A tryptophan on a helix gives this site its character: a broad, greasy, aromatic surface with an aspartate, a leucine and an arginine close by in sequence. It belongs to the DUF952 domain-containing protein from Parvularcula marina, the target here, and the binder set against it was a nanobody, a single antibody domain that reaches its target mainly through three loops, CDR1, CDR2 and CDR3.

Target sequence: MSPFREGYLYRLCCPAQWDGLRKCEHVPYSPDDAHDGFFHMSTPVQVLETAAKHYAMHPKLVAIGCPDSAPGELLKWEPSRGGALFPHVYGDVLTEWFDHLVPLIKQADGYVPVPGAEENI

Starting binder sequence: QVQLQESGGGLVQAGGSLRLSCAASGSTSSILRTGWYRQAPGKEREFVAAIFSSGFTIYADSVKGRFTISRDNAKNTVYLQMNSLKPEDTAVYYCAVKLKEDLLRTYWGQGTQVTVSS

The two are predicted to dock like this:
């Protein structure tokens, strides 16, 4: 059974980036977010492919998750490469939205959740 | 430090109502988010509703229109009004808060049982 929650949106980051948010009200935009003008997130069914395609140099990742209602009106669903709709947040992303963490480890051609390691945060 | 005390659980017939309370004590001015989660036997804990310090509220799709989260700041208490209850709502309900001092952590109550019989 997938540890990713239906009705949630996920953001990939390395463990050090997540640990650095302990007292940070906002989740910082990446250089890609800043270039594109919105904060990239993934659905439960998109997150592992996104990790494999865009984060492949990292031996470990975490996916931090929030209810998909948390961004409110800032959330837009927009097509990306391949035509599928991806969730984009147009505005500040608050660390307080996130209540789920799924650690990921790299395998030969992608990432998998670390068994039993997901947390309520 | 924050301590949470849930109350209001119990046995109710399908179609009935219950109101859960989550009373917070301690460093309550640090609370940024109070949420309700539930866990049925053999299932993962799932999000139900949350209220942010701004007053903004969010709900899981499965409870929209039936459940209402609200807050009484004078009593440091958050409520979950649960109407039109279904047997599928049977679970242990947990109150949880996030504090500004450590956004990587959630503080949980002990939980209160809600049982909805047909």
């Amino acid at each position: 059974m997938s540890p990713f929650r239906e009705g949630y949106l996920y953001r990939l980051c390395c463990p050090a980036q997540w640990d650095g948010l302990r007292k940070c009200e906002h989740v910082p935009y990446s250089p890609d977010d800043a270039h594109d003008g919105f904060f990239h997130m993934s659905t439960p069914v998109q997150v592992l492919e996104t990790a494999a395609k865009h984060y492949a140099m990292h031996p470990k990742l975490v996916a931090i998750g929030c209810p998909d209602s948390a961004p409110g009106e800032l959330l837009k669903w927009e097509p990306s490469r391949g035509g599928a709709l991806f969730p984009h947040v147009y505005g500040d992303v608050l660390t307080e939205w996130f209540d789920h963490l799924v650690p990921l480890i790299k395998q030969a051609d992608g990432y998998v959740p670390v068994p039993g390691a997901e947390e309520n945060i | 430090q924050v301590q949470l005390q849930e109350s209001g659980g119990g046995l109710v017939q399908a179609g009935g109502s219950l109101r859960l309370s989550c009373a917070a004590s301690g460093s309550t001015s640090s609370i940024l988010r109070t949420g309700w989660y539930r866990q049925a036997p053999g299932k993962e804990r799932e999000f139900v509703a949350a209220i942010f310090s701004s007053g903004f509220t969010i709900y899981a799709d499965s409870v929209k229109g039936r459940f209402t989260i609200s807050r009484d700041n004078a009593k440091n208490t958050v409520y979950l009004q649960m109407n039109s209850l279904k047997p599928e709502d049977t679970a242990v309900y947990y109150c949880a808060v996030k504090l500004k001092e450590d956004l990587l952590r959630t503080y949980w109550g002990q939980g209160t049982q809600v049982t909805v019989s047909s």

Residues were numbered sequentially along each chain, not by an antibody scheme. The structures and the outcomes alike were computed, not measured; they are what a structure prediction model leads one to expect, and real binding may differ.

In the starting model, the binder's CDR3 covered the tryptophan, W18 of the target. Binder L104 lay against the target's W18, D19, L21 and R22, while D102 formed a salt bridge with R22. L103 paired backbone to backbone with R22 and touched T95. K98 and T106 reached the backbone of I121, near the target's C-terminus. From CDR1, R33 formed a salt bridge with the target's D99 and hydrogen-bonded to the backbone of E96 and W97. In CDR2, F52 rested on E96 and W97, and I58 on P67, S69 and A70. Each candidate below was built on the parent, meaning the best design so far, and replaced it only if it was predicted to bind better.

The first candidate carried L32→S in CDR1. This substitution in the binder was expected to lower affinity for the target, and by a large margin, so the parent stayed. L32 had made only marginal contact with the target's E96; S32 hydrogen-bonded to it. Elsewhere, however, R33 lost its packing against D99, I58 its contact with P67, and L104 its contact with D19. The new polar contact probably did not make up for those losses.

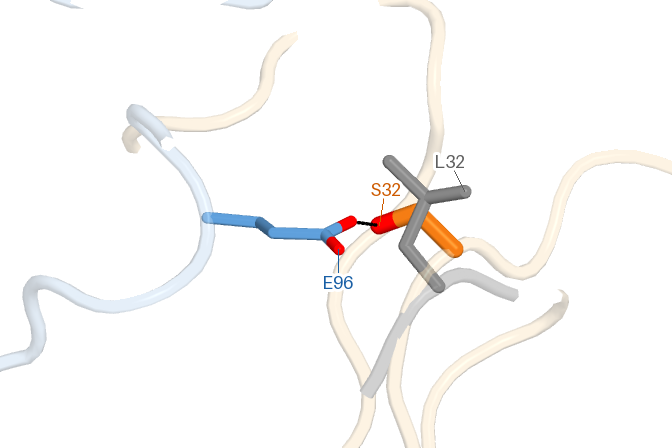
Close-up of L32→S in the binder near the target's E96, with the old side chain in gray, the new one in orange and the target's residue in blue. Dashes in these pictures mark polar contacts in a single prediction; the discussion ignores those that don't recur across predictions.

Next came R33→W, also in CDR1. It was binding to the target that was assessed for this variant, and it was predicted to bind far less strongly than the parent, which was kept. R33 had held D99 through opposite charge and the backbone of E96 and W97 through hydrogen bonds. The model could not place W33 with confidence. Tryptophan has no positive charge to offer an aspartate, which likely mattered.

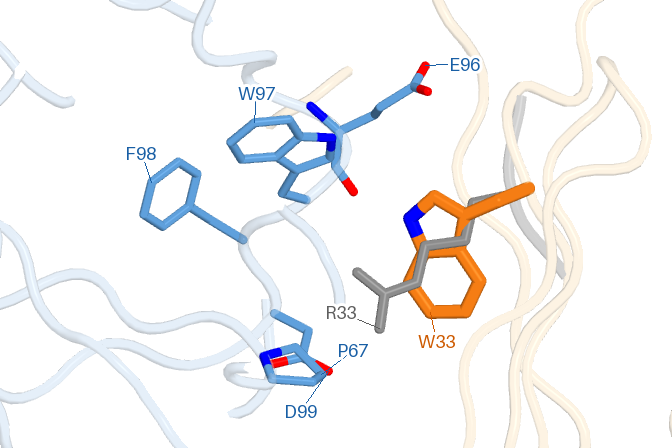
Close-up of R33→W, the variant laid onto the earlier design's pose, with the target's P67, E96, W97, F98 and D99.

A paired candidate followed: Y59→F in CDR2 with K98→Y in CDR3. The predicted binding verdict for the two together was worsened, and badly; the parent carried on. Y59 had only grazed the target's S69, whereas K98 had lain against E96 and hydrogen-bonded to the backbone of I121. Neither replacement was placed reliably. Losing lysine's positive charge beside the acidic E96 may have contributed, but the pair was not separated.

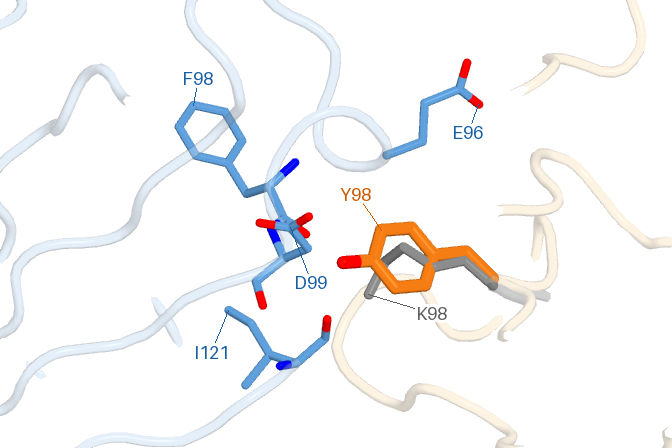
Close-up of K98→Y, the variant laid onto the earlier design's pose, with the target's E96, F98, D99 and I121.

The next candidate changed two CDR3 neighbors, D102→N and L104→N. Were the binder to take on both, the predicted result would be a severe loss of binding, and the parent was retained. D102 had paired its negative charge with the target's R22, and L104 had covered W18, D19, L21 and R22. The model gave no dependable position for either asparagine. Asparagine is neutral and polar, so it plausibly served neither the arginine nor the greasy surface, though the shares of blame are unknown.

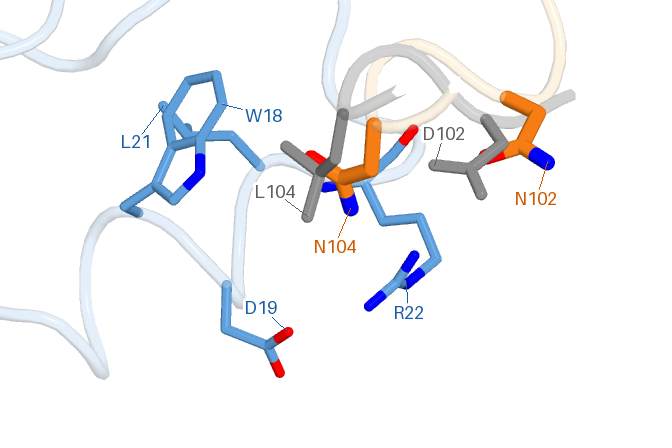
Close-up of L104→N and D102→N, the variant laid onto the earlier design's pose, with the target's W18, D19, L21 and R22.

R33→L in CDR1 and T106→I in CDR3 were then tried together. Compared with the parent, the pair was predicted to produce much looser binding, and it was set aside. The binder settled in a different pose: L33 had no lasting contact with the target, and I106, which replaced a threonine hydrogen-bonded to the backbone of I121, came only marginally near the target's D109. Both substitutions traded polar groups for greasy ones, which may have loosened the original anchoring.

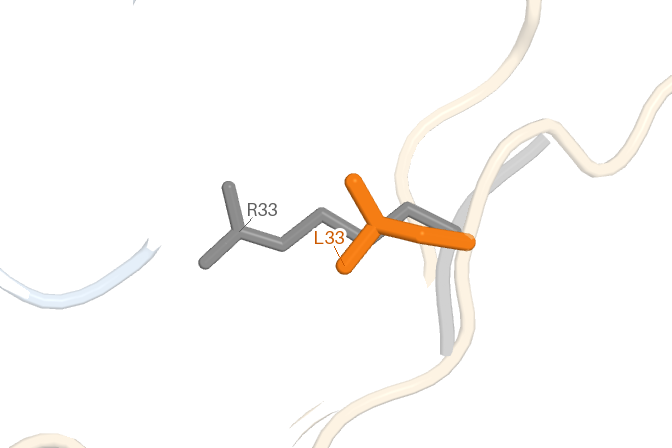
Close-up of R33→L, the old binder laid onto the new pose, with no target residue close enough to be drawn.

Another pair joined R33→E in CDR1 to F52→V in CDR2. Our model estimated that this combination sharply diminished binding, so the parent held its place. R33 had gripped D99, and F52 had rested on the target's E96 and W97; neither new side chain could be located with confidence. A glutamate facing D99 would set like charges against each other, a likely problem, although the smaller V52 may also have played a part.

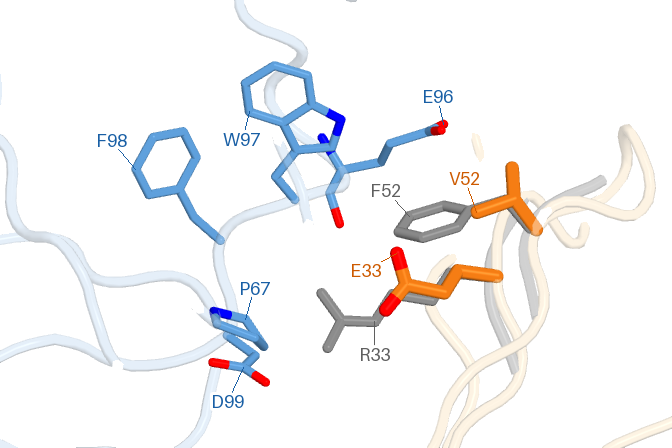
Close-up of R33→E and F52→V, the variant laid onto the earlier design's pose, with the target's P67, E96, W97, F98 and D99.

I58→L in CDR2 was combined with L104→M in CDR3. The pair was expected to lower affinity for the target by a large margin, and the parent was unchanged. I58 had sat on the target's P67, S69 and A70, and L104 on the W18 surface. Both replacements are greasy and of similar size, yet neither was placed convincingly. The contacts do not explain so large a drop.

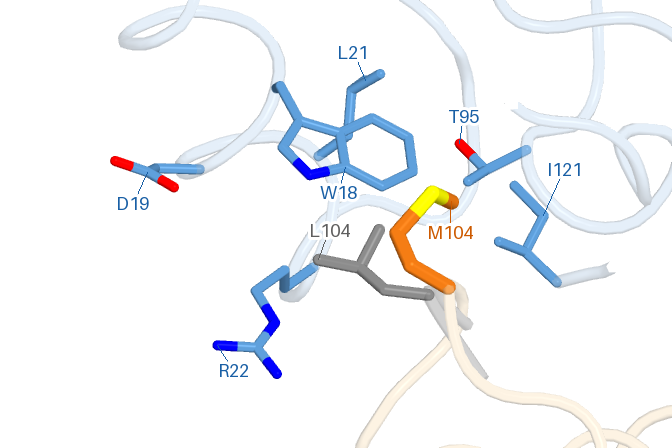
Close-up of L104→M from the paired variant, with the target's W18, D19, L21, R22, T95 and I121.

The same two positions were changed again, this time to I58→S and L104→I. Binding to the target was assessed for the double variant, which was predicted to bind far less strongly than the parent; the parent remained. Again the model offered no trustworthy placement for either residue. Serine is smaller and more polar than isoleucine, so it probably covered P67 and A70 less well, but I104 changed at the same time.

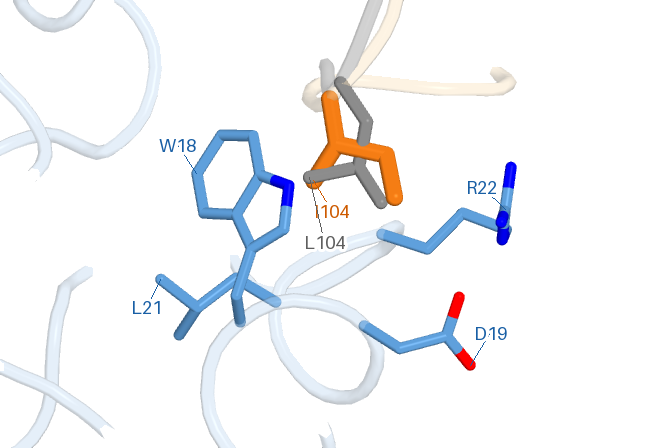
Close-up of L104→I from the paired variant, with the target's W18, D19, L21 and R22.

L103→F in CDR3 was tested alone. The predicted verdict was worsened, again heavily, and the parent was kept. The backbone pairing with the target's R22 survived, and F103 spread from T95 onto R22, K23, C24 and E25. Meanwhile K98 lost its packing on E96, and L104 its contact with D19. Wider contact at position 103 evidently did not suffice, and the listed losses only partly account for the size of the drop.

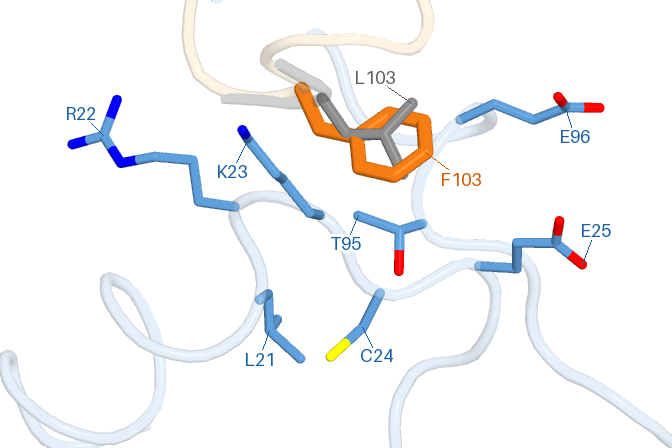
Close-up of L103→F, with the target's L21, R22, K23, C24, E25, T95 and E96.

F56→L in CDR2 came together with L104→Y in CDR3. Were the binder to adopt both, the predicted result would be a marked loss of binding, and the parent stood. F56 had only skimmed the target's S69, A70 and G72, while L104 had been firmly seated. Neither new residue found a reliable position. The bulkier, more polar Y104 may have fitted poorly where leucine had been, though L56 cannot be cleared.

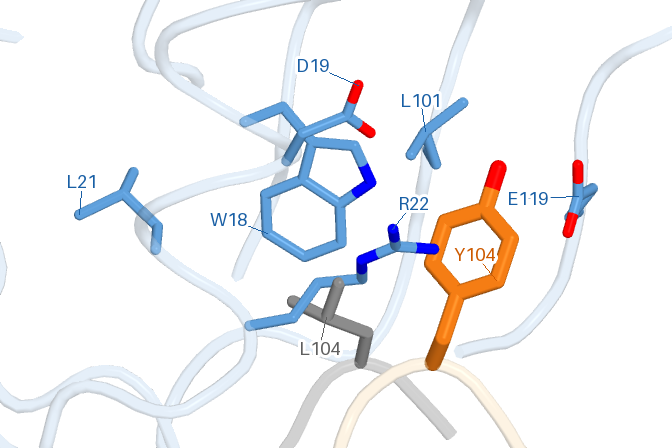
Close-up of L104→Y, with the target's W18, D19, L21, R22, L101 and E119.

L103→G followed as a single substitution. Compared with the parent, it was predicted to produce far looser binding, so nothing was carried forward. L103 had paired with R22 through its backbone and touched T95 with its side chain. G103 could not be placed with confidence. Glycine has no side chain to pack and makes a loop more flexible, either of which could have hurt.

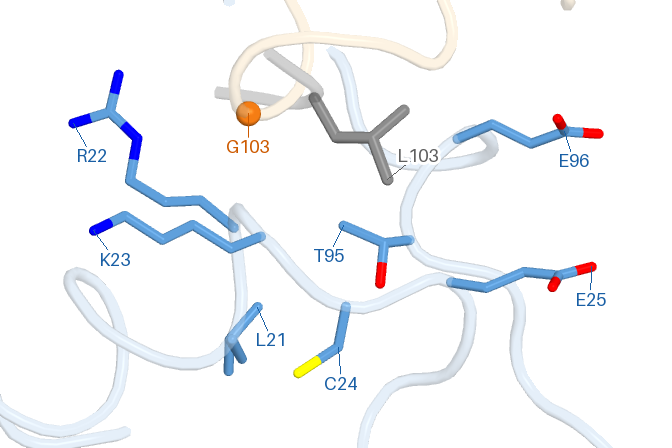
Close-up of L103→G, with the target's L21, R22, K23, C24, E25, T95 and E96.

L104→V then tested that position by itself. Our model estimated that it diminished binding, clearly but less drastically than the earlier candidates, and the parent stayed. V104 still lay against the target's W18, L21 and R22 but no longer met D19. Valine is shorter than leucine, which probably left the surface less fully covered.

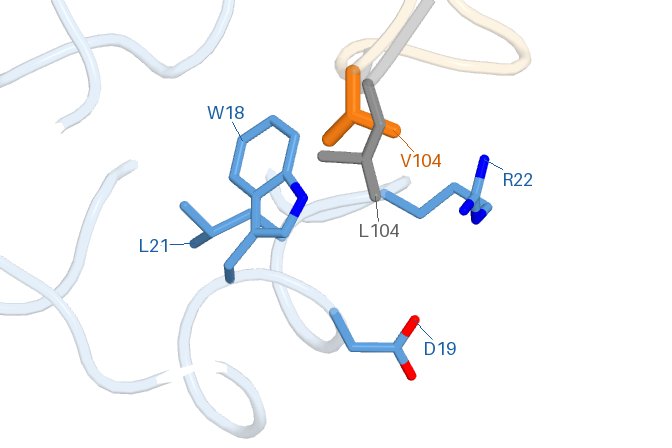
Close-up of L104→V, with the target's W18, D19, L21 and R22.

L104→M was also tried alone. It was expected to lower affinity for the target, again plainly rather than drastically, leaving the parent in place. Contact with W18, L21 and R22 persisted, and contact with D19 was lost. Methionine is greasy but more flexible than leucine, so holding it still may have carried a cost.

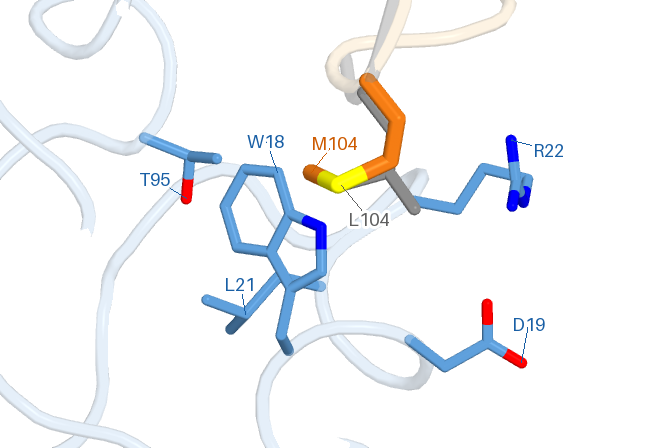
Close-up of L104→M as a single substitution, with the target's W18, D19, L21, R22 and T95.

L103→N and L104→K altered both leucines at once. Binding to the target was assessed for the pair, which was predicted to bind much less strongly than the parent, and the parent was retained. Neither residue was modelled in a dependable position. A lysine at 104 would bring positive charge towards the target's R22, a likely mismatch, but the effect of N103 was not isolated.

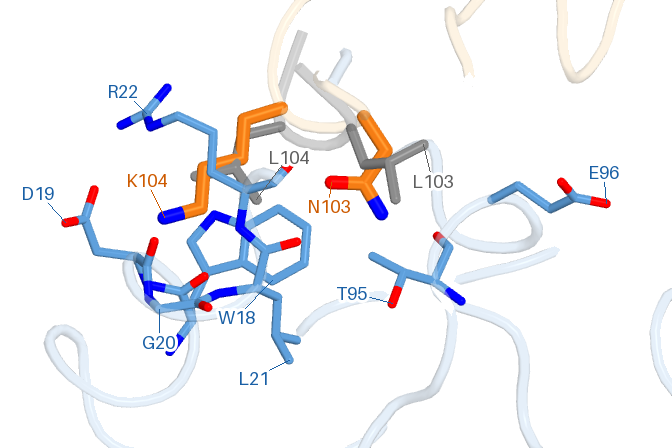
Close-up of L103→N and L104→K, the variant laid onto the earlier design's pose, with the target's W18, D19, G20, L21, R22, T95 and E96.

L104→I, seen earlier in a pair, was now tested alone. The predicted verdict was worsened, by a plain margin, and the parent continued. I104 touched the same target residues as leucine: W18, D19, L21 and R22. The contacts therefore do not explain the result; the different branching of the side chain may have made a subtler difference.

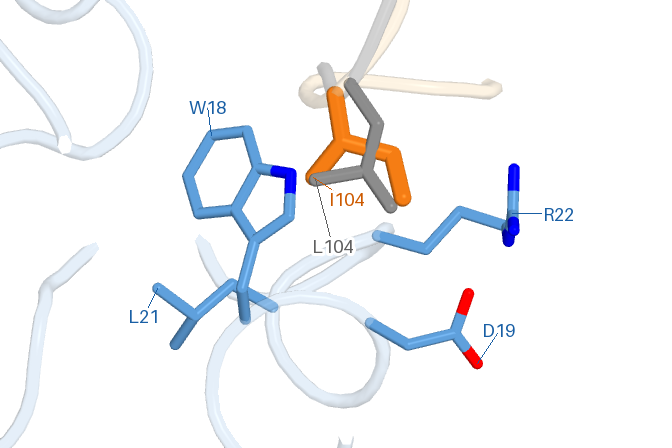
Close-up of L104→I as a single substitution, with the target's W18, D19, L21 and R22.

L32→S returned, now joined by L103→Y. Were the binder to take on both, the predicted result would be an improvement in binding, and this candidate became the new parent. S32 packed against the target's E96. Y103 kept the backbone pairing with R22 and extended over K23, C24, E25, T95 and E96. Tyrosine's aromatic ring and hydroxyl may suit this mixed, partly charged surface. L32→S alone had been predicted to do harm, but L103→Y was never tested alone, so the gain belongs to the pair.

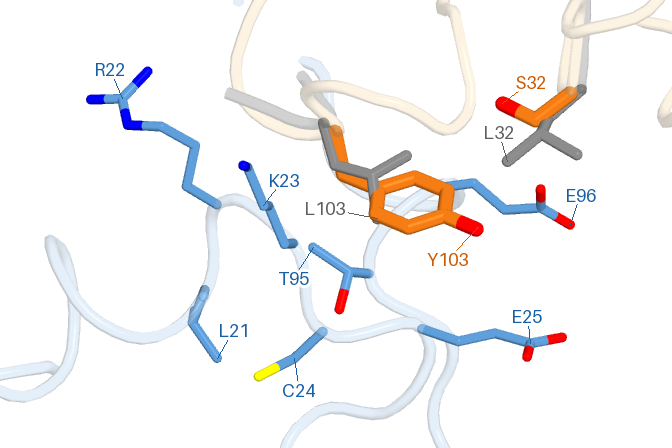
Close-up of L103→Y and L32→S, with the target's L21, R22, K23, C24, E25, T95 and E96.

On that parent, F56→R was made in CDR2. Compared with the parent, it was predicted to produce tighter binding, and it was carried forward in turn. F56 had merely brushed the target's S69, A70 and G72, whereas the side chain of R56 hydrogen-bonded to the backbone of S69 and A70. Arginine can form such bonds and phenylalanine's side chain cannot, which probably explains the gain.

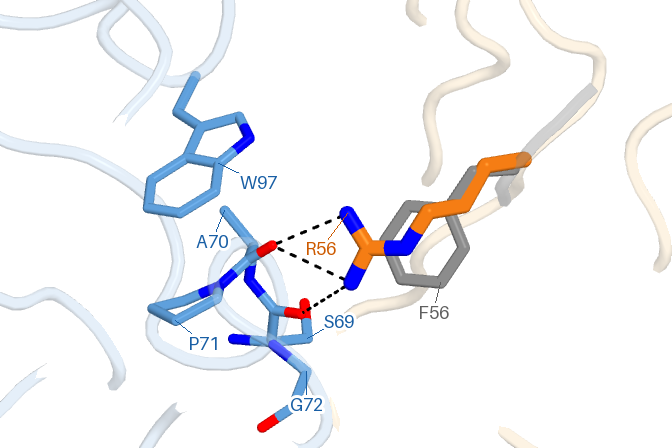
Close-up of F56→R, with the target's S69, A70, P71, G72 and W97.

I58→F was next, close to the new arginine. Our model estimated that it greatly diminished binding, so the parent with R56 stayed. F58 still covered the target's P67, S69 and A70, S32 gained a hydrogen bond to E96, and K98 packed on E96. But R56 lost its hydrogen bond to the backbone of S69. The bulkier ring may have disturbed its neighbor, though that one loss hardly accounts for the whole drop.

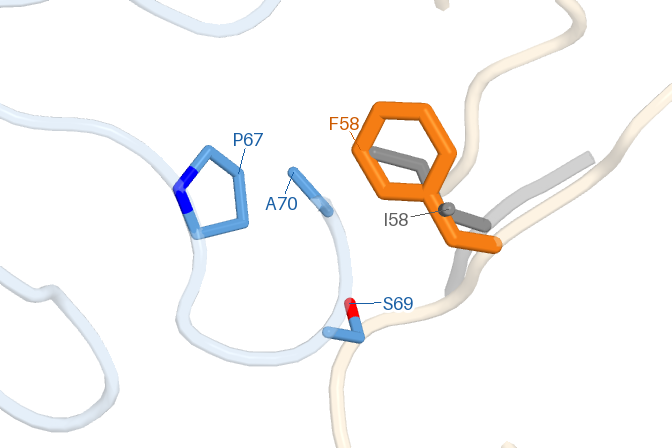
Close-up of I58→F, with the target's P67, S69 and A70.

The last candidate combined S32→Y with Y103→N. It was expected to lower affinity for the target by a large margin, and the parent was kept. Y32 packed on E96, where S32 had made only slight contact. N103, however, lost the backbone pairing with R22 and most of the surface Y103 had covered, touching R22 and K23 only lightly. Y37 also lost its packing on D99. Asparagine's smaller, non-aromatic side chain probably could not replace tyrosine, though Y32 may have contributed.

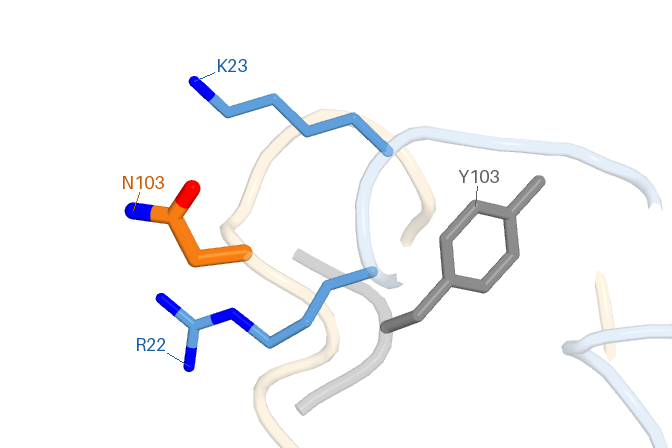
Close-up of Y103→N, the old binder laid onto the new pose, with the target's R22 and K23.

The overall best was therefore the parent from the F56→R step, which differs from the start by L32→S, F56→R and L103→Y. It was predicted to bind far more strongly than the starting design, with a confidently modelled interface.

Final binder sequence: QVQLQESGGGLVQAGGSLRLSCAASGSTSSISRTGWYRQAPGKEREFVAAIFSSGRTIYADSVKGRFTISRDNAKNTVYLQMNSLKPEDTAVYYCAVKLKEDYLRTYWGQGTQVTVSS

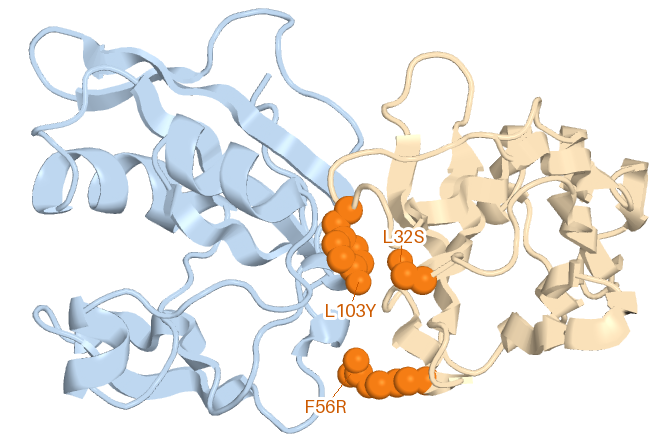
The whole final complex, with the target in pale blue, the binder in pale orange and the side chains that differ from the start shown as orange spheres.

Taken together, the predictions favor a binder that covers the target's W18 helix with a greasy side chain and surrounds it with well-placed polar contacts. Position 104 appears to want leucine itself: valine, methionine and isoleucine were each predicted to be worse alone, and polar, charged or aromatic replacements fared badly in pairs. Position 103 favors a tyrosine that reaches from K23 to E96 while its backbone pairs with R22. Phenylalanine and glycine failed there alone, and asparagine failed in pairs, but tyrosine's benefit was seen only alongside S32. Serine at 32 is thus worth keeping in that company, not as a change on its own.

Position 33 favors arginine, opposite the target's D99. Tryptophan was predicted to be much worse alone, and leucine and glutamate did poorly in pairs, so losing or reversing that charge looks unwise. Position 56 favors a side chain able to hydrogen-bond to the backbone of S69 and A70, as arginine does. Beside it, isoleucine at 58 is best left alone: phenylalanine was harmful by itself, while leucine and serine were tried only with changes at 104.

The evidence is softer for D102 facing R22, K98 and T106 near I121, and F52 on W97, because these were changed only in pairs; keeping them is the cautious choice. F47 on Y8 and P67, Y37 on D99 and W108 on N120 were never varied. Nor were the binder's E44 and D61, which sit near the target's E118 and D68 with like charges, so whether relieving that repulsion would help remains open. A wider contact is not enough in itself: F103 touched more of the target and was still predicted to bind far less well.